Nanobody design against a halobacterial protein phosphatase

The target is a protein phosphatase from Halobacteria, and the sequence used may cover only one domain of it. The binder is a 113-residue nanobody (VHH).

Target sequence: MSRGDRFAPAAPGEEVVHGAAAPGFGRLDPTAAVDDWIAAMRERGVQRVCCLLSERQLERYGDLVGQYQRAFGREQVLHAPVPDHHLAARETLTDEVLPFFETADEQGEPVVTHCLAGIGRTGHVLAAWLVHARGYDPEGTIETVESTGRRPRDAVASGNATETELLALLESLA

Starting binder sequence: DVQLVESGGGLVQPGGSLRLSCAASESIFSFSTMAWYRQGPGEQRELVAVINSDGDTDYADSVKGRFTISRDNAKNMVYLLMSNLRPEDTAVYYCNREFLEPWGQGTQVTVSS

Predicted starting complex, target first:
Amino acid sequence: MSRGDRFAPAAPGEEVVHGAAAPGFGRLDPTAAVDDWIAAMRERGVQRVCCLLSERQLERYGDLVGQYQRAFGREQVLHAPVPDHHLAARETLTDEVLPFFETADEQGEPVVTHCLAGIGRTGHVLAAWLVHARGYDPEGTIETVESTGRRPRDAVASGNATETELLALLESLA
Amino acid sequence: DVQLVESGGGLVQPGGSLRLSCAASESIFSFSTMAWYRQGPGEQRELVAVINSDGDTDYADSVKGRFTISRDNAKNMVYLLMSNLRPEDTAVYYCNREFLEPWGQGTQVTVSS
Repeated sequence: MSRGDRFAPAAPGEEVVHGAAAPGFGRLDPTAAVDDWIAAMRERGVQRVCCLLSERQLERYGDLVGQYQRAFGREQVLHAPVPDHHLAARETLTDEVLPFFETADEQGEPVVTHCLAGIGRTGHVLAAWLVHARGYDPEGTIETVESTGRRPRDAVASGNATETELLALLESLA
Repeated sequence: DVQLVESGGGLVQPGGSLRLSCAASESIFSFSTMAWYRQGPGEQRELVAVINSDGDTDYADSVKGRFTISRDNAKNMVYLLMSNLRPEDTAVYYCNREFLEPWGQGTQVTVSS
């Protein structure tokens, strides 16, 4: 049972883009949780997966992206690594993540994005989506994502970015 | 940017107990997964216990039932309570954040037979 997978929409009322924790978050060996995680996401109607894990974090899983591709389809899976506790590069958002979400949105096909805990990088990316596609302003998107228990300011709290840098990045995505 | 300082190691007889502590220097501790590793003489570093930000825990089979990982987010501390220690538990123990480098100096635990 994947209690604590943190599956939830990007914002109240959002029907397409969701966030979650990685399979086996909190397990010494997370590989044993992958099949159950996939089954749980499919039961929830998820059809696409965006994995934000760094290459180092993926090493704990063997072939996680391949497992997702076999379950969801090769074109239904994106690996867009973001270093833990950092902002996503603007190009990662504009050239990879947001277009991937746009395709899901246009087709009405739920997508889940995840990092490790489902809090920091996931929250940042969900905030970016809401600005880009749902008309939120940067401060409003941060407040909304925080209300779901996520931490879109994680890079700022970690000292790896400034508040100004975060807000400017989000503004540039509108 | 995060510093982790391990303490509480020492020399103990078989069957004894020790409590290791790990002090973190950063306020982001409360949303990090924390872990304890150990490295015995001539051995590779081994992951022995994890605790996620929700407080869920997991253990290597070799220590399950004898070791307990815990955290105090208000103090930015992680603990490893080790009970019923055996000579094979002799190792340098390292606290770790999110399974990432770099490593601290660790704290030596020696269980004399």

The site consists mostly of target loops, with some helical residues alongside. In the starting design, binder CDR1 lies against target His85, Arg151 and Ser158. CDR2 covers the target stretch from Phe25 to Leu28 and reaches Arg6, while framework Leu47 also rests on Leu28. CDR3 meets target Arg60, Asp84 and His85.

Residues are numbered sequentially along each chain, not by an antibody scheme. All structures and changes in binding described here are computed, not measured. Each variant is built on the current lead, the best design so far, and compared with it. Substitutions always refer to the binder.

Variant 1. Binding of the target after Asp54→Lys + Tyr59→Leu + Leu100→Ser is predicted to deteriorate. In CDR2, Asp54 forms a salt bridge with target Arg6, whereas Lys54 only grazes Arg6 and Gly4. Replacing an acid with a base next to an arginine is a plausible cause. Position 59 stays at the margin of target Leu28. New hydrogen bonds, from binder Ser100 to target Gln57 and from binder Ser53 to Arg6, do not make up the difference. The starting design remains the current lead.

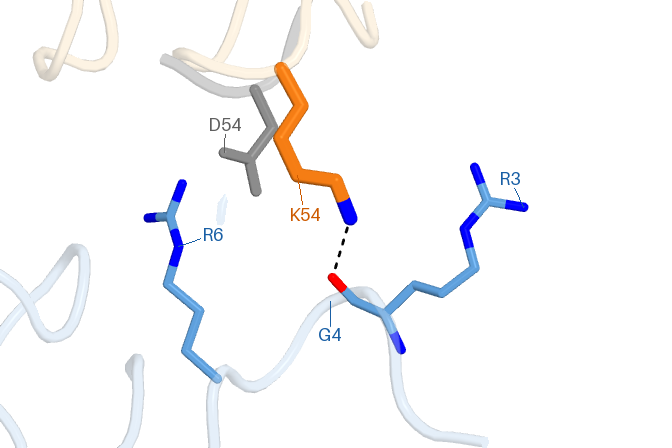
Asp54→Lys near target Arg3, Gly4 and Arg6, with the old side chain in gray, the new one in orange and target residues in blue. Dashes in these pictures mark polar contacts in a single prediction; the discussion ignores those that don't recur across predictions.

Variant 2. Phe29→Ser + Glu98→Asp + Leu100→Gly likely favors complex formation, by a wide margin. In CDR3, Glu98 offers only a like charge near target Asp84. The shorter Asp98 still has that acidic neighbor, but now packs against Asp84 and Leu116, hydrogen-bonds to His85 and makes a backbone hydrogen bond with Gln57. Ser29 and Gly100 make only light contact. Binder Phe31 gains packing on target Ala117, Ile119 and Gly120, while binder Ile28 leaves Ser158. The smaller side chains may let both loops settle closer, though no single substitution can be credited. All three are carried forward in the current lead.

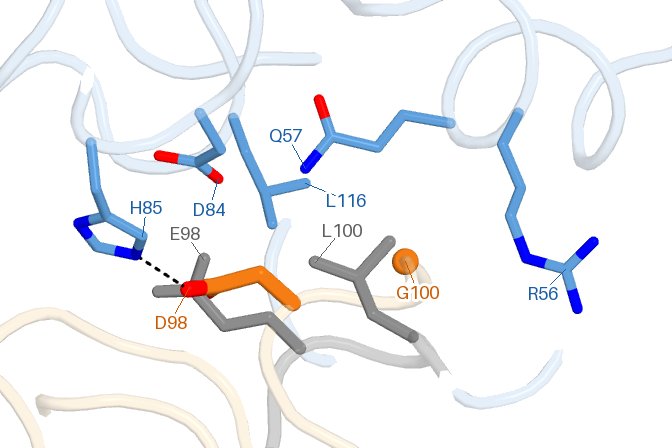
Glu98→Asp and Leu100→Gly with target Arg56, Gln57, Asp84, His85 and Leu116.

Variant 3. Think of Phe31→Leu + Asp58→Tyr + Tyr59→Arg as a large downgrade to predicted binding. In CDR1, Phe31 packs against target His85, Ala117, Ile119, Gly120, Arg151 and Asp154. Leu31 keeps only Ile119, Arg151 and Asp154, suggesting that this patch suits a broad, flat ring. Tyr58 still lies along target Arg27 and Leu28 but lacks the hydrogen bond that Asp58 makes to the Leu28 backbone. Arg59 is as peripheral as the tyrosine it replaces. The current lead is unchanged.

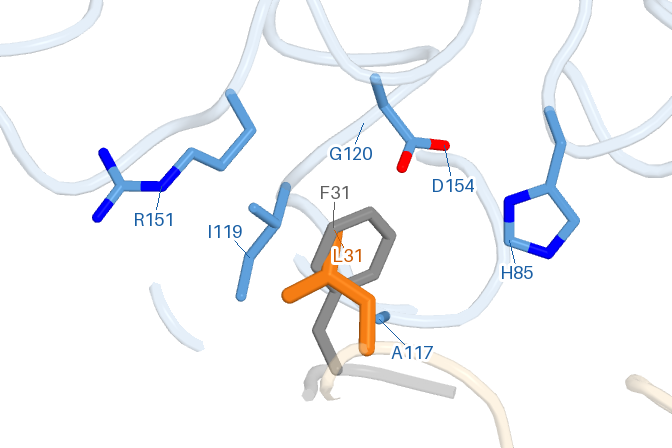
Phe31→Leu among target His85, Ala117, Ile119, Gly120, Arg151 and Asp154.

Variant 4. Introducing Ser29→Thr + Ser32→Tyr + Glu101→Arg into the binder sharply lowers its predicted affinity for the target. Arg101 replaces a CDR3 salt bridge to target Arg56 with a pairing of like charges. Tyr32 gains packing on target His85 and Asp154 and a hydrogen bond to the latter, but binder Phe31 loses Ala117, Gly120 and Asp154, and Thr29 makes no steady contact. Both charge repulsion and a displaced CDR1 may contribute. None of these substitutions is kept.

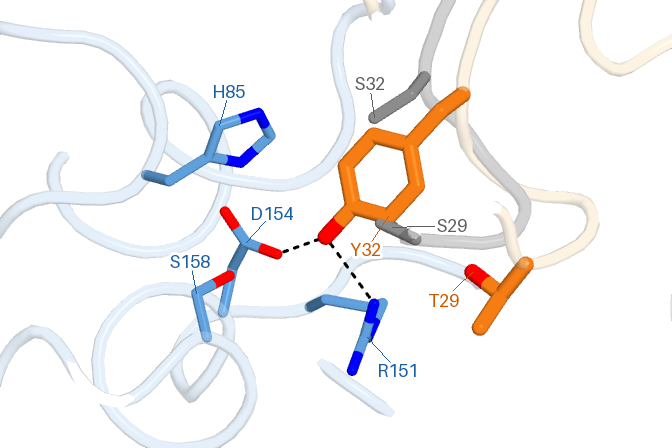
Ser32→Tyr and Ser29→Thr near target His85, Arg151, Asp154 and Ser158.

Variant 5. According to the prediction, Phe31→Leu + Arg97→Phe + Phe99→Leu makes the binder much worse at holding the target. Leu31 again covers only part of the Phe31 patch. Phe97 packs on target His85 as Arg97 does. Leu99 keeps target Arg60 but loses Leu116, and neighboring binder Asp98 loses its contacts with Gln57 and Leu116. Exchanging both rings for leucine appears to loosen CDR1 and CDR3 together. The current lead stays.

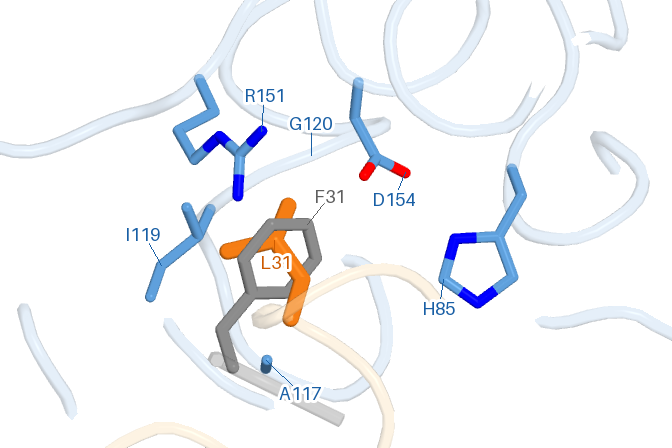
Phe31→Leu beside target His85, Ala117, Ile119, Gly120, Arg151 and Asp154.

Variant 6. Predicted binding with Asp98→Gly + Phe99→Ala + Gly100→Ala worsens greatly. The model cannot place this binder reliably, so its new contacts are unknown. The substitutions remove the carboxylate at 98 and the ring that lies on target Arg60 and Leu116, probably leaving CDR3 with little to grip. The variant is dropped.

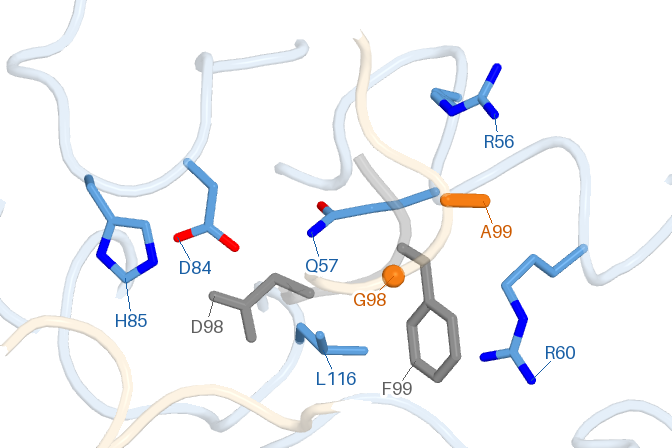
Asp98→Gly and Phe99→Ala, laid onto the earlier design's pose, with target Arg56, Gln57, Arg60, Asp84, His85 and Leu116.

Variant 7. Binding after Asn52→Trp + Arg97→Thr + Glu101→Phe is expected to deteriorate severely. No dependable bound arrangement emerges. In the current lead, Asn52 sits against target Phe25 and Gly26, where tryptophan may be too large. Arg97 packs on target His85, and Glu101 supplies a salt bridge to Arg56 that phenylalanine cannot form. The current lead is retained.

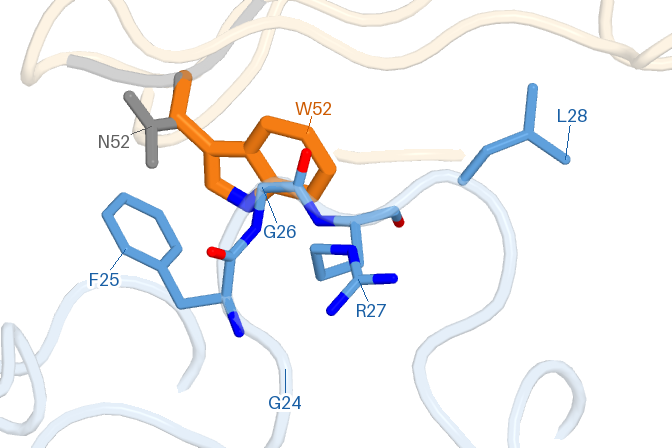
Asn52→Trp, laid onto the earlier design's pose, along target Gly24 to Leu28.

Variant 8. Phe31→Trp + Asp54→Glu + Phe99→Tyr likely disfavors complex formation. Glu54 preserves the salt bridge to target Arg6, and Tyr99 keeps its packing on Arg60 and Leu116 while adding a hydrogen bond to Arg60. Trp31, however, makes no steady contact at all, suggesting that the larger ring does not fit where phenylalanine does. Binder Ser53 also loses its hydrogen bond to Arg6, and Glu101 its packing on target Arg56. Nothing is carried forward.

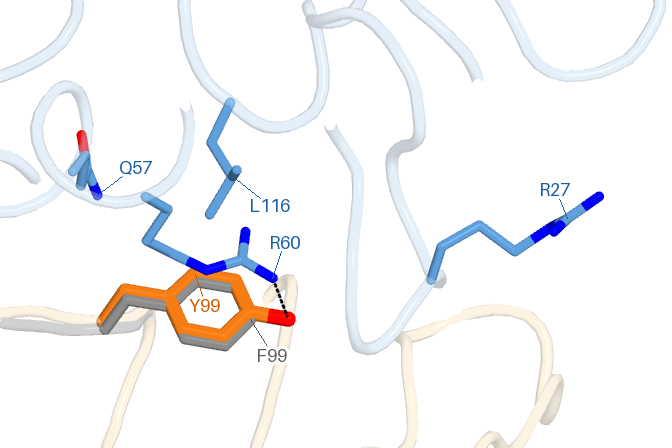
Phe99→Tyr with target Arg27, Gln57, Arg60 and Leu116.

Variant 9. Think of Val50→Leu + Phe99→Tyr as a neutral edit for predicted binding. In CDR2, Leu50 trades contact with target Arg27 for Gly26 and keeps Leu28. Tyr99 packs on target Arg60 and Leu116 just as phenylalanine does. Both conservative changes seem tolerated, which points to Trp31 as the likelier problem in variant 8. The current lead keeps Val50 and Phe99.

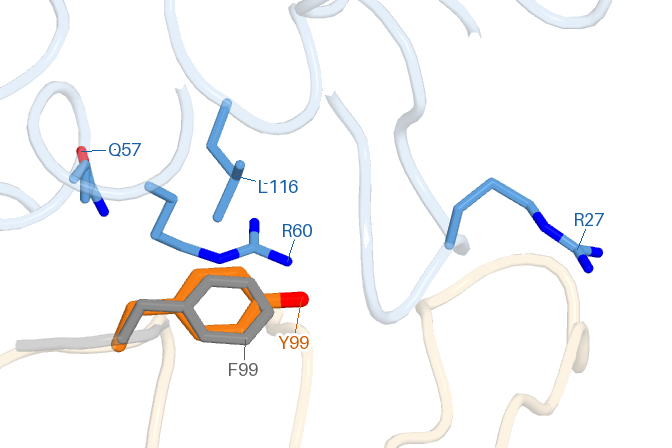
Phe99→Tyr beside target Arg27, Gln57, Arg60 and Leu116.

Variant 10. Introducing Val50→Ile + Asn52→Tyr + Phe99→Leu greatly lowers the binder's computed affinity. Its position on the target becomes uncertain. Ile50 and Tyr52 add bulk where CDR2 already meets target Phe25 to Leu28, and Leu99 removes the ring facing Arg60 and Leu116. Crowding in one loop and lost packing in the other are both possible. The variant is set aside.

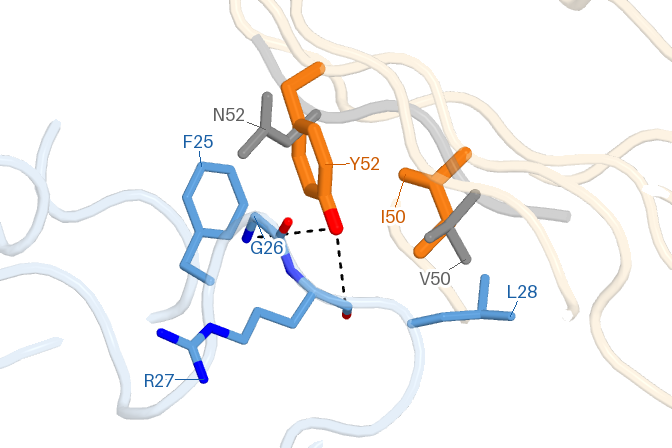
Asn52→Tyr and Val50→Ile against target Phe25, Gly26, Arg27 and Leu28.

Variant 11. The prediction is that Val50→Trp + Asp58→Tyr + Asp98→Thr leaves the binder far worse at holding the target. The modelled complex is too uncertain to read contacts from. Val50 and Asp58 both lie on target Arg27 and Leu28, where two large rings may not fit together. Thr98 also gives up the aspartate that links CDR3 to target His85 and Leu116. The current lead is unchanged.

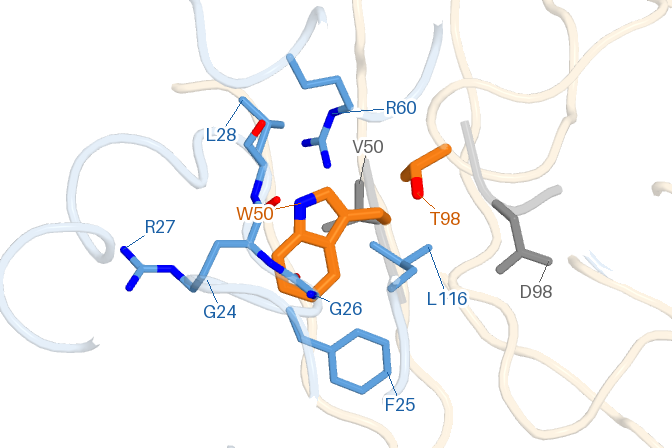
Asp98→Thr and Val50→Trp, laid onto the earlier design's pose, with target Gly24 to Leu28, Arg60 and Leu116.

Variant 12. Predicted binding with Ser30→Trp + Ser32→Asp improves. In CDR1, Ser30 has no steady contact, whereas Trp30 packs on target Ile119, plausibly burying more of that hydrophobic side chain. Asp32 turns a glancing contact with target His85 into a hydrogen bond. Binder Phe31 gives up its packing on His85, and Val50 gains target Gly26. The gain belongs to the pair, and both substitutions enter the current lead.

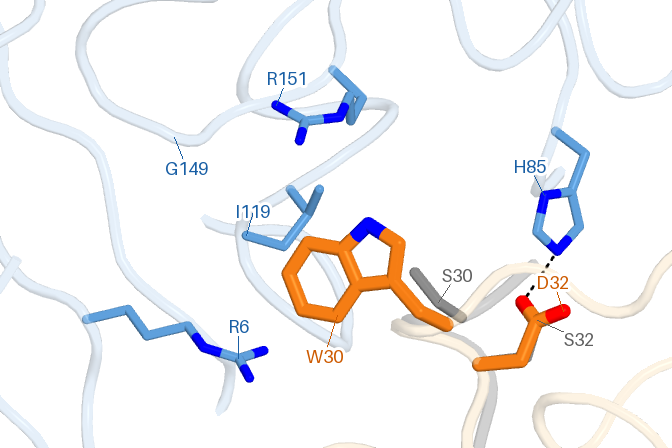
Ser30→Trp and Ser32→Asp near target Arg6, His85, Ile119, Gly149 and Arg151.

Variant 13. Binding of the target after Asp58→Trp + Asn96→Ile + Asp98→Tyr is computed to deteriorate steeply. The model finds no convincing placement. Asn96 has no steady target contact to lose, but both aspartates make hydrogen bonds, Asp58 to the target Leu28 backbone and Asp98 to Gln57 and His85. Large aromatics probably disrupt these close polar fits. The current lead stays.

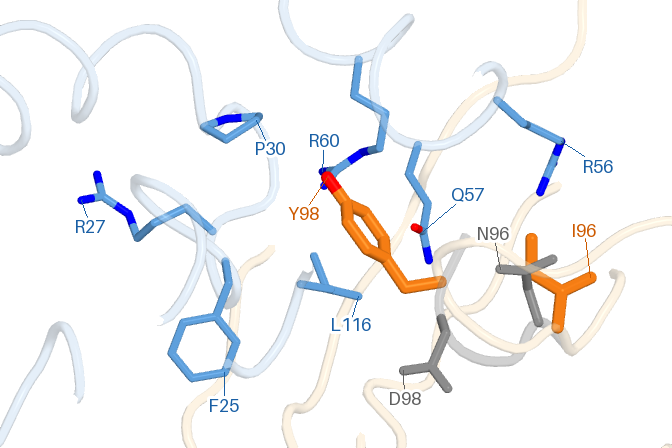
Asp98→Tyr and Asn96→Ile, laid onto the earlier design's pose, with target Phe25, Arg27, Pro30, Arg56, Gln57, Arg60 and Leu116.

Variant 14. Asp32→Tyr + Asn52→Asp + Phe99→His likely disfavors complex formation, and strongly. With no trustworthy bound structure, the explanation is tentative. Tyr32 brings bulk to the position that hydrogen-bonds to target His85, Asp52 puts a charge against target Phe25 and Gly26, and His99 offers Arg60 and Leu116 a smaller, more polar ring. None is kept.

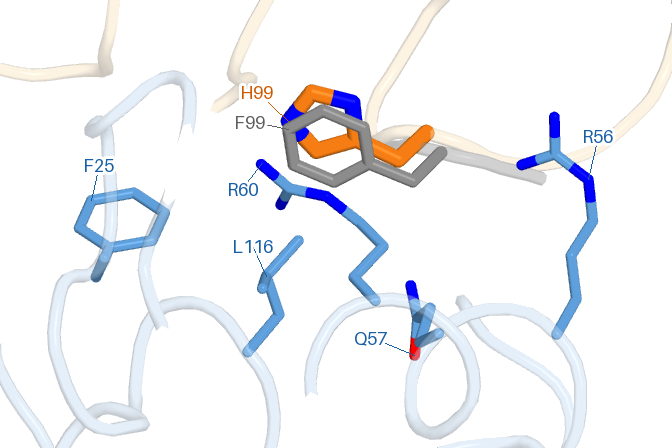
Phe99→His with target Phe25, Arg56, Gln57, Arg60 and Leu116.

Variant 15. Think of Asp32→Ser + Asn52→Thr + Ser53→Gly as an upgrade to predicted binding. Thr52 packs on target Phe25 and Gly26 as asparagine does. Ser32 loses the hydrogen bond to target His85, and Gly53 loses the one to Arg6, while binder Ser29 gains one to target Asp154. This exchange does not readily explain the improvement, although it suggests that neither lost bond is essential. All three substitutions pass into the current lead.

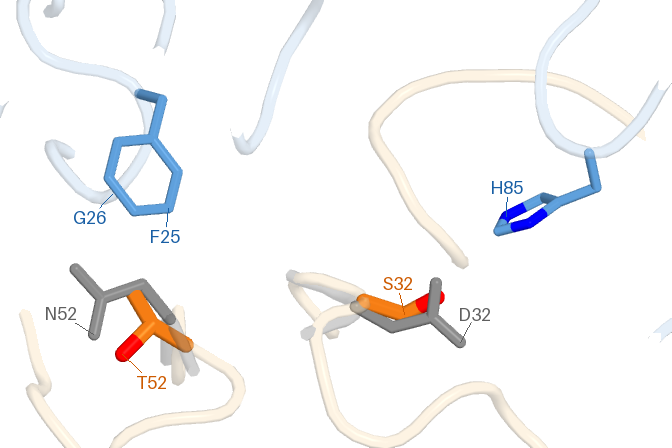
Asn52→Thr and Asp32→Ser with target Phe25, Gly26 and His85.

Variant 16. Introducing Trp30→Ser + Thr52→His + Thr57→Ile into the binder lowers its predicted affinity substantially. Ser30 hydrogen-bonds to target Arg151 but gives up the packing on Ile119. His52 still meets target Phe25 and Gly26, and position 57 makes no steady contact as either residue. Binder Ser29 loses its bond to Asp154, Asp58 comes off target Arg27, and binder Arg45 ends up near the like-charged target Arg56. Losing the tryptophan and enlarging position 52 may together shift the binder. The variant is dropped.

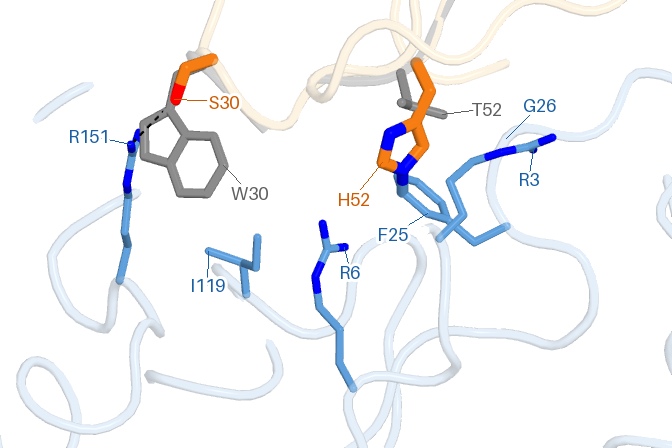
Thr52→His and Trp30→Ser with target Arg3, Arg6, Phe25, Gly26, Ile119 and Arg151.

The best design overall is variant 15, which differs from the start by Phe29→Ser + Ser30→Trp + Asn52→Thr + Ser53→Gly + Glu98→Asp + Leu100→Gly. Its predicted binding is far better than that of the starting design, and its interface is modelled with confidence.

Final binder sequence: DVQLVESGGGLVQPGGSLRLSCAASESISWFSTMAWYRQGPGEQRELVAVITGDGDTDYADSVKGRFTISRDNAKNMVYLLMSNLRPEDTAVYYCNRDFGEPWGQGTQVTVSS

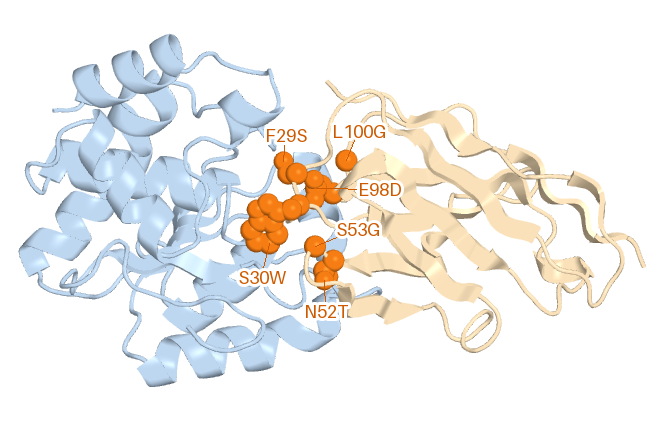
The whole final complex, with the target in pale blue, the binder in pale orange and the side chains that differ from the start as orange spheres.

The predictions favor a binder that engages this target through all three CDRs, although every variant combines substitutions, so preferences at single positions are inferred. In CDR1, they favor Phe31 on the target patch of Ala117, Ile119, Gly120, Arg151 and Asp154, with Trp30 adding cover on Ile119. Small polar residues suit 29 and 32, with Ser29 bonding to target Asp154.

In CDR2, the target stretch from Phe25 to Leu28 appears to suit compact side chains: Val or Leu at 50, Thr or Asn at 52, and Asp58 to bond with the Leu28 backbone. An acid at 54 pairs with target Arg6. In CDR3, the predictions favor Asp98 against target Gln57, His85 and Leu116, Phe or Tyr at 99 on Arg60 and Leu116, and Glu101 paired with Arg56. The best design also has Arg97 on His85 and glycine at 100.

The changes to avoid, judging by the predictions, are positive charges at 54 or 101, Leu or Trp at 31, loss of Asp98 or of the six-membered ring at 99, and aromatic bulk at 32, 50, 52 or 58.